# Changing a nanobody against a WYL domain-containing protein

The target was a WYL domain-containing protein from Eubacteriales: MISSEIIKVLSDAIKLRKSVVLKYDRPGDNAKGERIGYPHALYVHTSTNNILFDLFQIQGDSSKPLVAGGDWRQFDVKYVTSIWIKGDIFNVQNGYN

The starting nanobody, numbered sequentially along its chain: QVQLVETGGGLVQAGGSLRLSCAASGNISSIYNMGWFRQAPGKQRELVAAINRNGNTYYADSVKGRFTISRDNTKGSVYLQMNSLKPEDTAVYYCAASLSIAYLDEYDYWGRGTQVTVSS

Co-folded model of the target and the binder:
Amino acid sequence: MISSEIIKVLSDAIKLRKSVVLKYDRPGDNAKGERIGYPHALYVHTSTNNILFDLFQIQGDSSKPLVAGGDWRQFDVKYVTSIWIKGDIFNVQNGYN
Amino acid sequence: QVQLVETGGGLVQAGGSLRLSCAASGNISSIYNMGWFRQAPGKQRELVAAINRNGNTYYADSVKGRFTISRDNTKGSVYLQMNSLKPEDTAVYYCAASLSIAYLDEYDYWGRGTQVTVSS
């Protein structure tokens, strides 16, 4: 996926309060598998102009083990290789599922 | 308009394999995502696998390592290779196509389905 597509997906997921599943392939990281969480913010880092986002990661691969219930992670969009809107596991609209 | 036609369903013994095919016709250039869903009697329809234009895939946990989704963007075709089949894989399998990027659960077009039956 290209960065403009990833930015659109993150923006939609934040606006709709939906979970995502993503893969992150940063050079030097060993954790290249799927990550599941709730994106909360998408912003430009003022000193680097990198596009970053904050994910509350609840499941999946991580270079540092997640605590129970999840952890905050910051990611650079340019290292995201894939992202899907998975939905909200705790979404009240889907309570009858 | 997009039309989807599934083929390759049938009866197979547990531990066997099947390959499902889905042919898309019409305005196939507008399709972002393709996926396979399944519905067993008395159950809700569930996502099995999805693939985007770039070849990025998603699999349900119940099929990871056994099923492989693939796509031919030029033909507008999607495939599901199903290995190590179990009786709980018995369902009608539906091909689906989405005009929206990256949504696992939002599909605009659906095939009529193909029956897969796995005998013990």

All structures and binding effects here were predicted by computation, not measured.

## Asparagine 54 to tyrosine

The asparagine 54 to tyrosine variant, built from the starting nanobody, was predicted to be the stronger binder and became the working design. In CDR2, the asparagine had only grazed the target's Met1, Ile2 and Glu5. Tyrosine packed against Met1 and Glu5 and hydrogen-bonded to Glu5, so its longer reach and polar tip probably both helped.

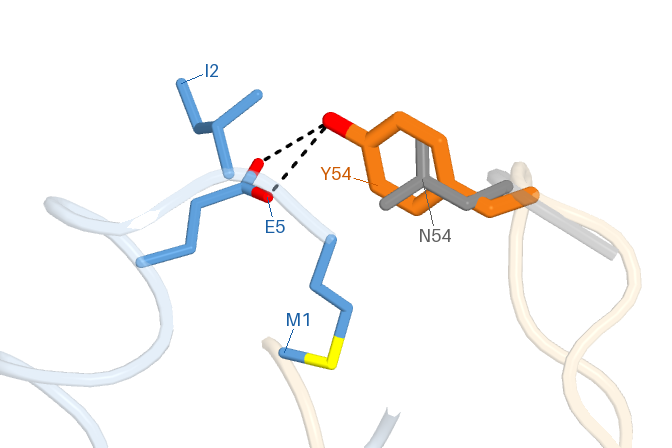
Asparagine 54 (gray) to tyrosine (orange), with target Met1, Ile2 and Glu5 in blue. Throughout, dashed lines are the polar contacts of just the one model drawn; a bond that most other predictions lack is treated as absent in the text.

## Tyrosine 58 to histidine, alanine 102 to isoleucine

With tyrosine 58 changed to histidine and alanine 102 to isoleucine, the nanobody was predicted to bind more strongly, and both changes were kept. In CDR2, His58 stayed against the target's Trp84 and traded Val21 for packing and a hydrogen bond with Glu34. In CDR3, Ile102 retained alanine's contact with target Val9 and its backbone hydrogen bond to Ile85, while its larger side chain added packing against Lys8 and Ile85. Either change could explain the gain.

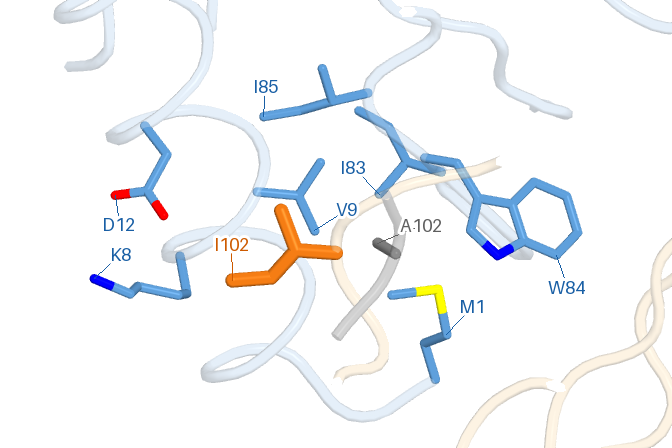
Alanine 102 to isoleucine, near target Lys8, Val9 and Ile85.

## Tyrosine 54 to glycine, isoleucine 102 to alanine

The variant with tyrosine 54 to glycine and isoleucine 102 to alanine was expected to bind far less avidly than the working design, and was dropped. Gly54 made no lasting contact, while Ala102 held the target's Ile85 but lost Lys8 and Val9. Both changes removed packing from the target's helix, and new hydrogen bonds from the binder's Asn56 apparently could not compensate.

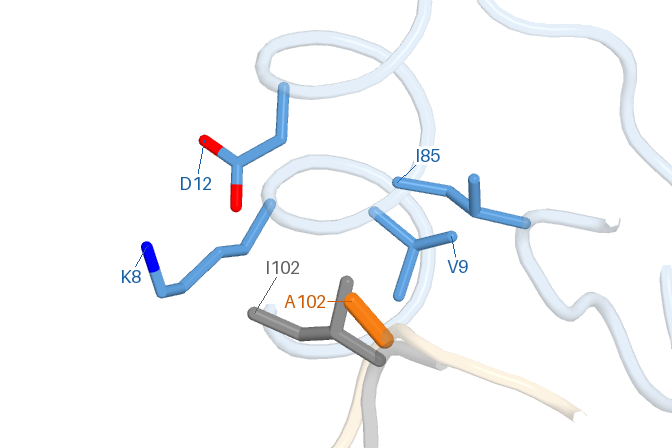
Isoleucine 102 to alanine, with target Lys8, Val9, Asp12 and Ile85.

## Asparagine 33 to lysine, asparagine 52 to aspartate

For asparagine 33 to lysine with asparagine 52 to aspartate, predicted binding was about steady, and neither was kept. Position 33, in CDR1, still only brushed the target's Trp84, and position 52, in CDR2, still rested against it. Neither new charge found a salt-bridge partner on the target.

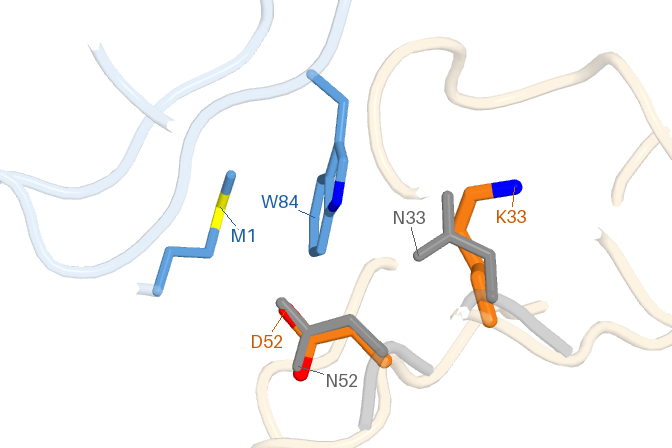
Asparagine 33 to lysine and asparagine 52 to aspartate, with target Met1 and Trp84.

## Tyrosine 54 to leucine, isoleucine 102 to phenylalanine

Changing tyrosine 54 to leucine and isoleucine 102 to phenylalanine rendered the modelled binder far less potent, so the working design stood. Leu54 kept the target's Met1 but lost Glu5, having no polar group to offer it. Phe102 kept Lys8, Val9 and the backbone bond, but no longer packed against Ile85. Either loss may have mattered.

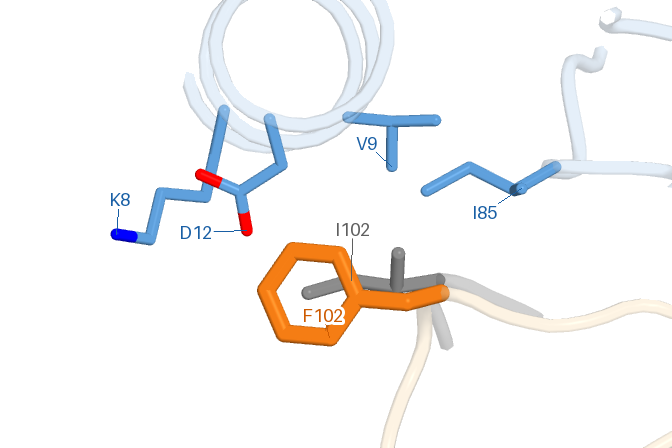
Isoleucine 102 to phenylalanine, with target Lys8, Val9, Asp12 and Ile85.

## Isoleucine 101 to leucine

The isoleucine 101 to leucine variant was predicted to be neither clearly stronger nor weaker than the working design, and was set aside. This CDR3 residue had lain against the target's Met1 and Glu5, whereas leucine touched only Glu5. Its contact with Met1 therefore seemed to contribute little.

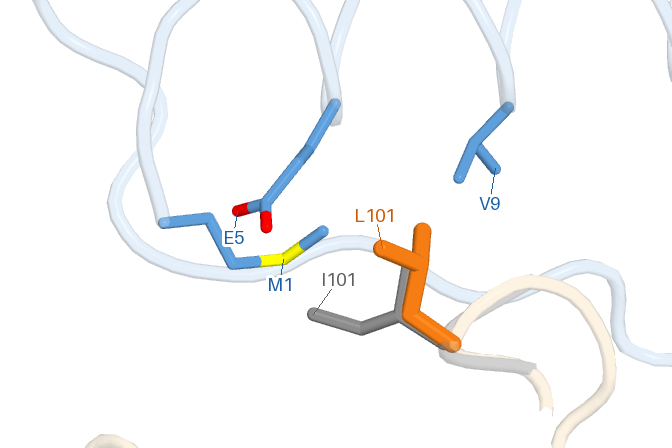
Isoleucine 101 to leucine, with target Met1, Glu5 and Val9.

## Asparagine 33 to arginine, tyrosine 54 to tryptophan

With asparagine 33 changed to arginine and tyrosine 54 to tryptophan, the nanobody was predicted to bind far less strongly, and both were discarded. It could not be placed reliably on the target, so its contacts were unknown. Larger side chains may have crowded the target near Trp84 or around Met1 and Glu5.

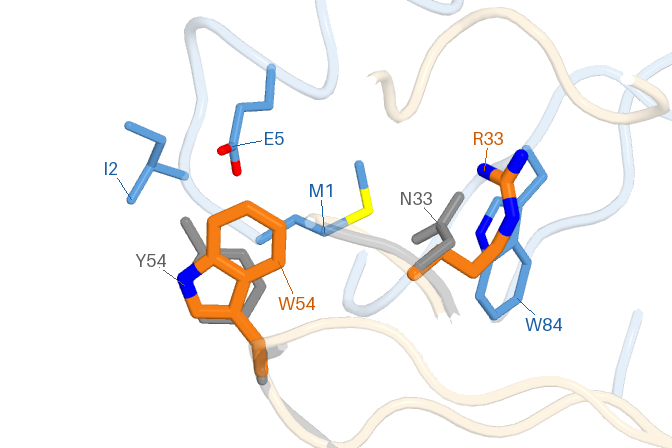
Asparagine 33 to arginine and tyrosine 54 to tryptophan, overlaid on the working design's pose near target Met1, Glu5 and Trp84.

## Threonine 57 to asparagine

The binder with threonine 57 to asparagine was expected to bind about as avidly as the working design, which stayed in place. This CDR2 position kept its backbone hydrogen bond to the target's Lys23, and the new side chain bonded to that lysine too. Such bonds compete with water, which may explain the lack of benefit.

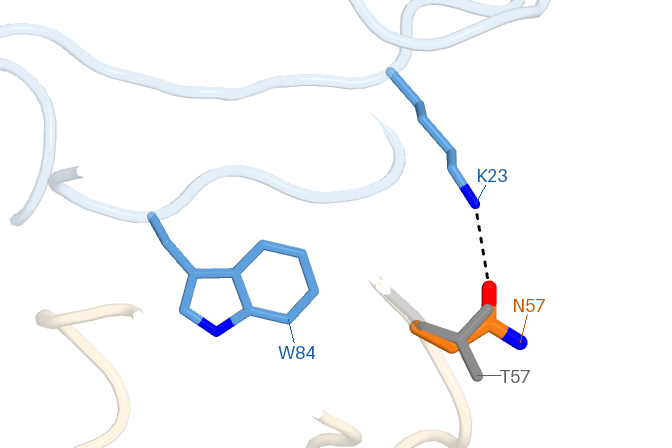
Threonine 57 to asparagine, with target Lys23 and Trp84.

## Leucine 104 to aspartate

For leucine 104 to aspartate, computed binding was far lower, and leucine stayed. In CDR3, it had packed against the target's Trp84 and Lys86 while pairing its backbone with Ile85. The variant had no dependable binding pose. A short, charged side chain probably suited this greasy contact poorly, even with a lysine nearby.

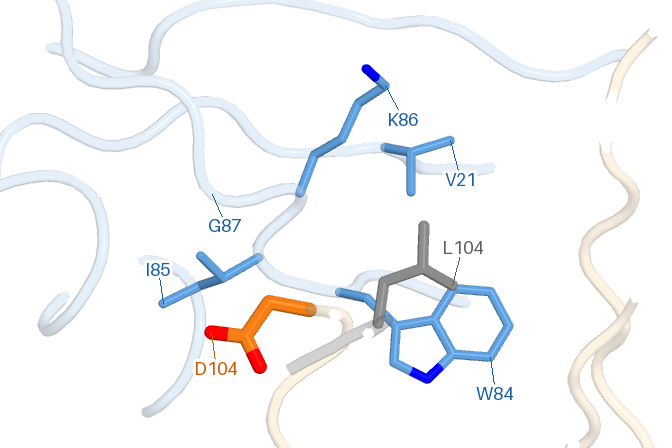
Leucine 104 to aspartate, overlaid on the working design's pose near target Trp84, Ile85 and Lys86.

## Tyrosine 32 to histidine, isoleucine 101 to phenylalanine

Changing tyrosine 32 to histidine and isoleucine 101 to phenylalanine made the nanobody a more potent binder in the prediction, and both entered the working design. Position 32, in CDR1, only skimmed the target's Glu5 before and after. Phe101 gave up Met1 but spread across Glu5, Lys8 and Val9 on the target's helix. That broader packing was a plausible cause, although neither change was tested alone.

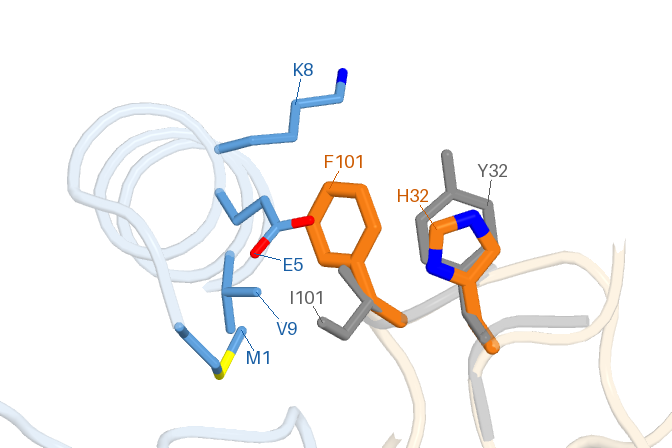
Tyrosine 32 to histidine and isoleucine 101 to phenylalanine, with target Met1, Glu5, Lys8 and Val9.

## Histidine 58 to lysine, leucine 104 to tryptophan

The variant combining histidine 58 to lysine and leucine 104 to tryptophan was predicted to be much the weaker binder, and was dropped. Both original residues had leaned on the target's Trp84, with His58 also bonding to Glu34. No trustworthy pose emerged, so lost ring packing at 58 and excess bulk at 104 remained guesses.

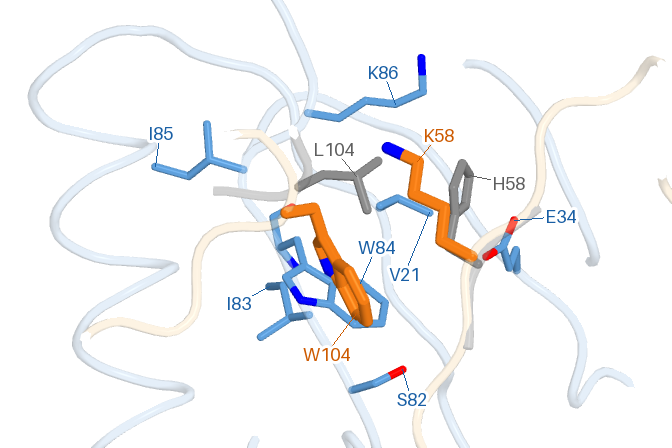
Histidine 58 to lysine and leucine 104 to tryptophan, overlaid on the working design's pose near target Glu34, Trp84 and Lys86.

## Isoleucine 102 to valine, leucine 104 to tyrosine

With isoleucine 102 changed to valine and leucine 104 to tyrosine, the nanobody was predicted to bind less strongly, and neither was retained. The shorter Val102 lost the target's Lys8 and Val9. Tyr104 kept leucine's contacts and added packing against Val21 and Ile85. The lost helix contact may have outweighed those additions, or tyrosine may have fitted less comfortably despite touching more.

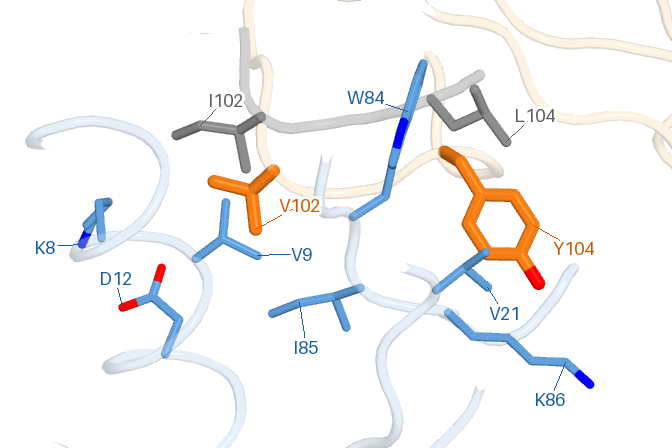
Isoleucine 102 to valine and leucine 104 to tyrosine, near target Lys8, Val9, Val21, Trp84 and Ile85.

## Asparagine 33 to serine

The binder with asparagine 33 to serine was expected to bind less avidly than the working design, so asparagine stayed. Both side chains made only glancing contact with the target's Trp84, and the binder's Phe101 even gained packing against target Met1. The contacts did not explain this loss.

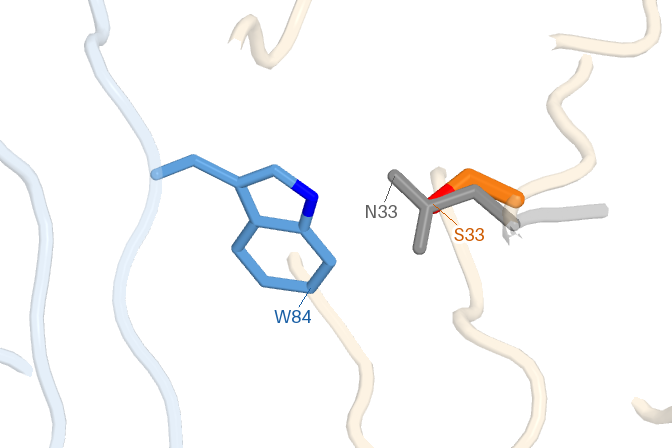
Asparagine 33 to serine, beside target Trp84.

## Tyrosine 54 to histidine

For tyrosine 54 to histidine, predicted binding held roughly steady, and tyrosine remained. Histidine no longer packed against the target's Glu5, but still hydrogen-bonded to it and rested on Met1. A smaller ring that could donate a hydrogen bond appeared sufficient, perhaps aided by new contacts from the binder's Asn56 to target Thr81 and Trp84.

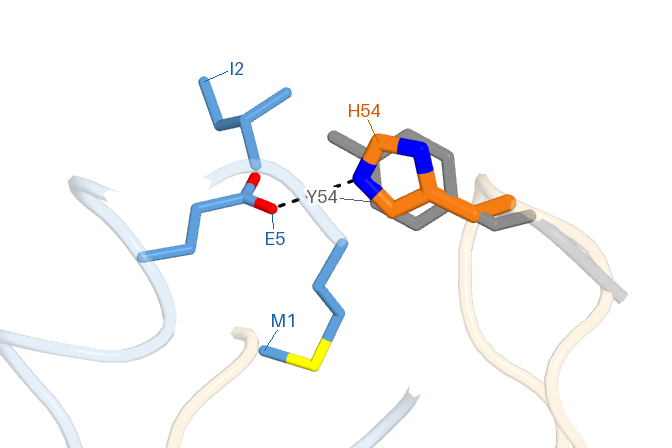
Tyrosine 54 to histidine, with target Met1, Ile2 and Glu5.

## Tyrosine 103 to phenylalanine

Changing tyrosine 103 to phenylalanine left the modelled binder about as potent as before, and was not carried forward. Without its hydroxyl, this CDR3 ring kept the target's Ile85 but lost Lys18, while the neighbouring Ile102 slipped off target Val9. The hydroxyl seemed dispensable.

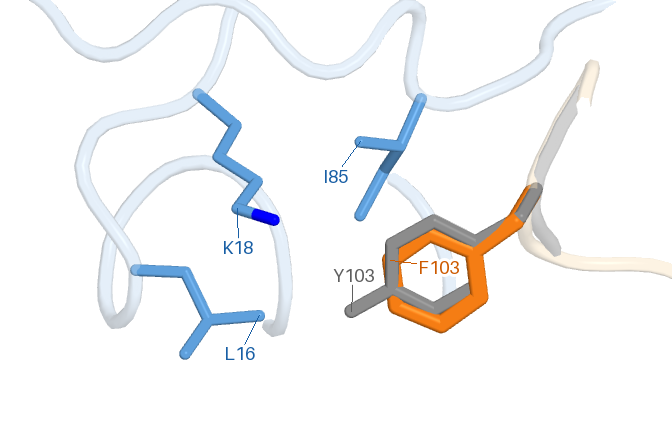
Tyrosine 103 to phenylalanine, with target Leu16, Lys18 and Ile85.

## Tyrosine 54 to asparagine, phenylalanine 101 to valine

The variant with tyrosine 54 to asparagine and phenylalanine 101 to valine was predicted to be far weaker than the working design, and was discarded. Asn54 traded its packing and its bond to the target's Glu5 for a hydrogen bond to the Met1 backbone. Val101 reached Met1 and Glu5, but not Lys8 or Val9. Together, the smaller residues probably loosened the hold on the helix.

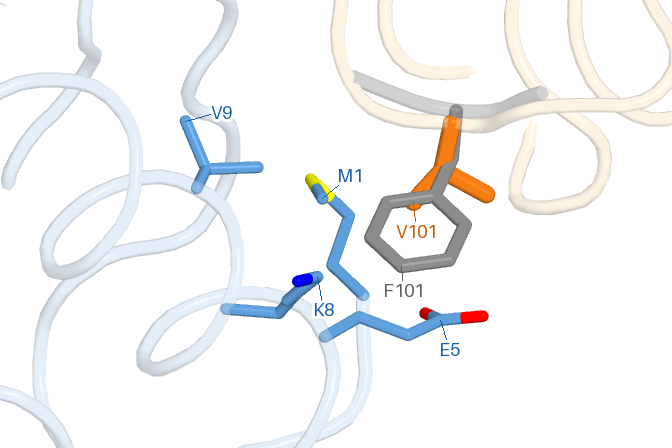
Phenylalanine 101 to valine, with target Met1, Glu5, Lys8 and Val9.

## The final design and what this target wants

The best design combined tyrosine 32 to histidine, asparagine 54 to tyrosine, tyrosine 58 to histidine, isoleucine 101 to phenylalanine and alanine 102 to isoleucine. It was predicted to bind far more strongly than the starting nanobody, with a confidently modelled interface.

Its sequence: QVQLVETGGGLVQAGGSLRLSCAASGNISSIHNMGWFRQAPGKQRELVAAINRYGNTHYADSVKGRFTISRDNTKGSVYLQMNSLKPEDTAVYYCAASLSFIYLDEYDYWGRGTQVTVSS

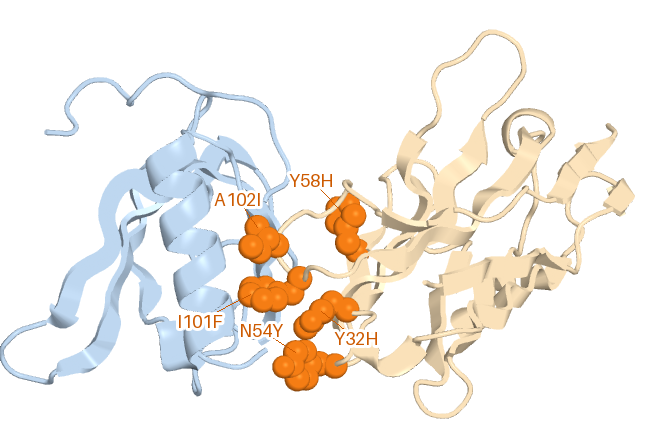
The final complex, with the target pale blue, the binder pale orange and the changed side chains as orange spheres.

The predictions favored covering the target's helix at Glu5, Lys8 and Val9 with sizeable hydrophobic residues, the binder's Phe101 and Ile102. At binder position 54, they favored tyrosine or histidine, rings able to pack against target Met1 and hydrogen-bond to Glu5.

Along the target's strand, they favored backbone pairing of binder positions 102 and 104 with Ile85, leucine at 104, and either tyrosine or phenylalanine at 103. The binder's Asn52 and His58 covered target Trp84, while its His58 and Lys64 gave target Glu34 polar partners.

The predictions argued against aspartate at 104 and serine at 33. They also disfavored shrinking 101 or 102, losing the bond from 54 to target Glu5, and placing larger rings at 54, 102 or 104, though that evidence came only from paired changes.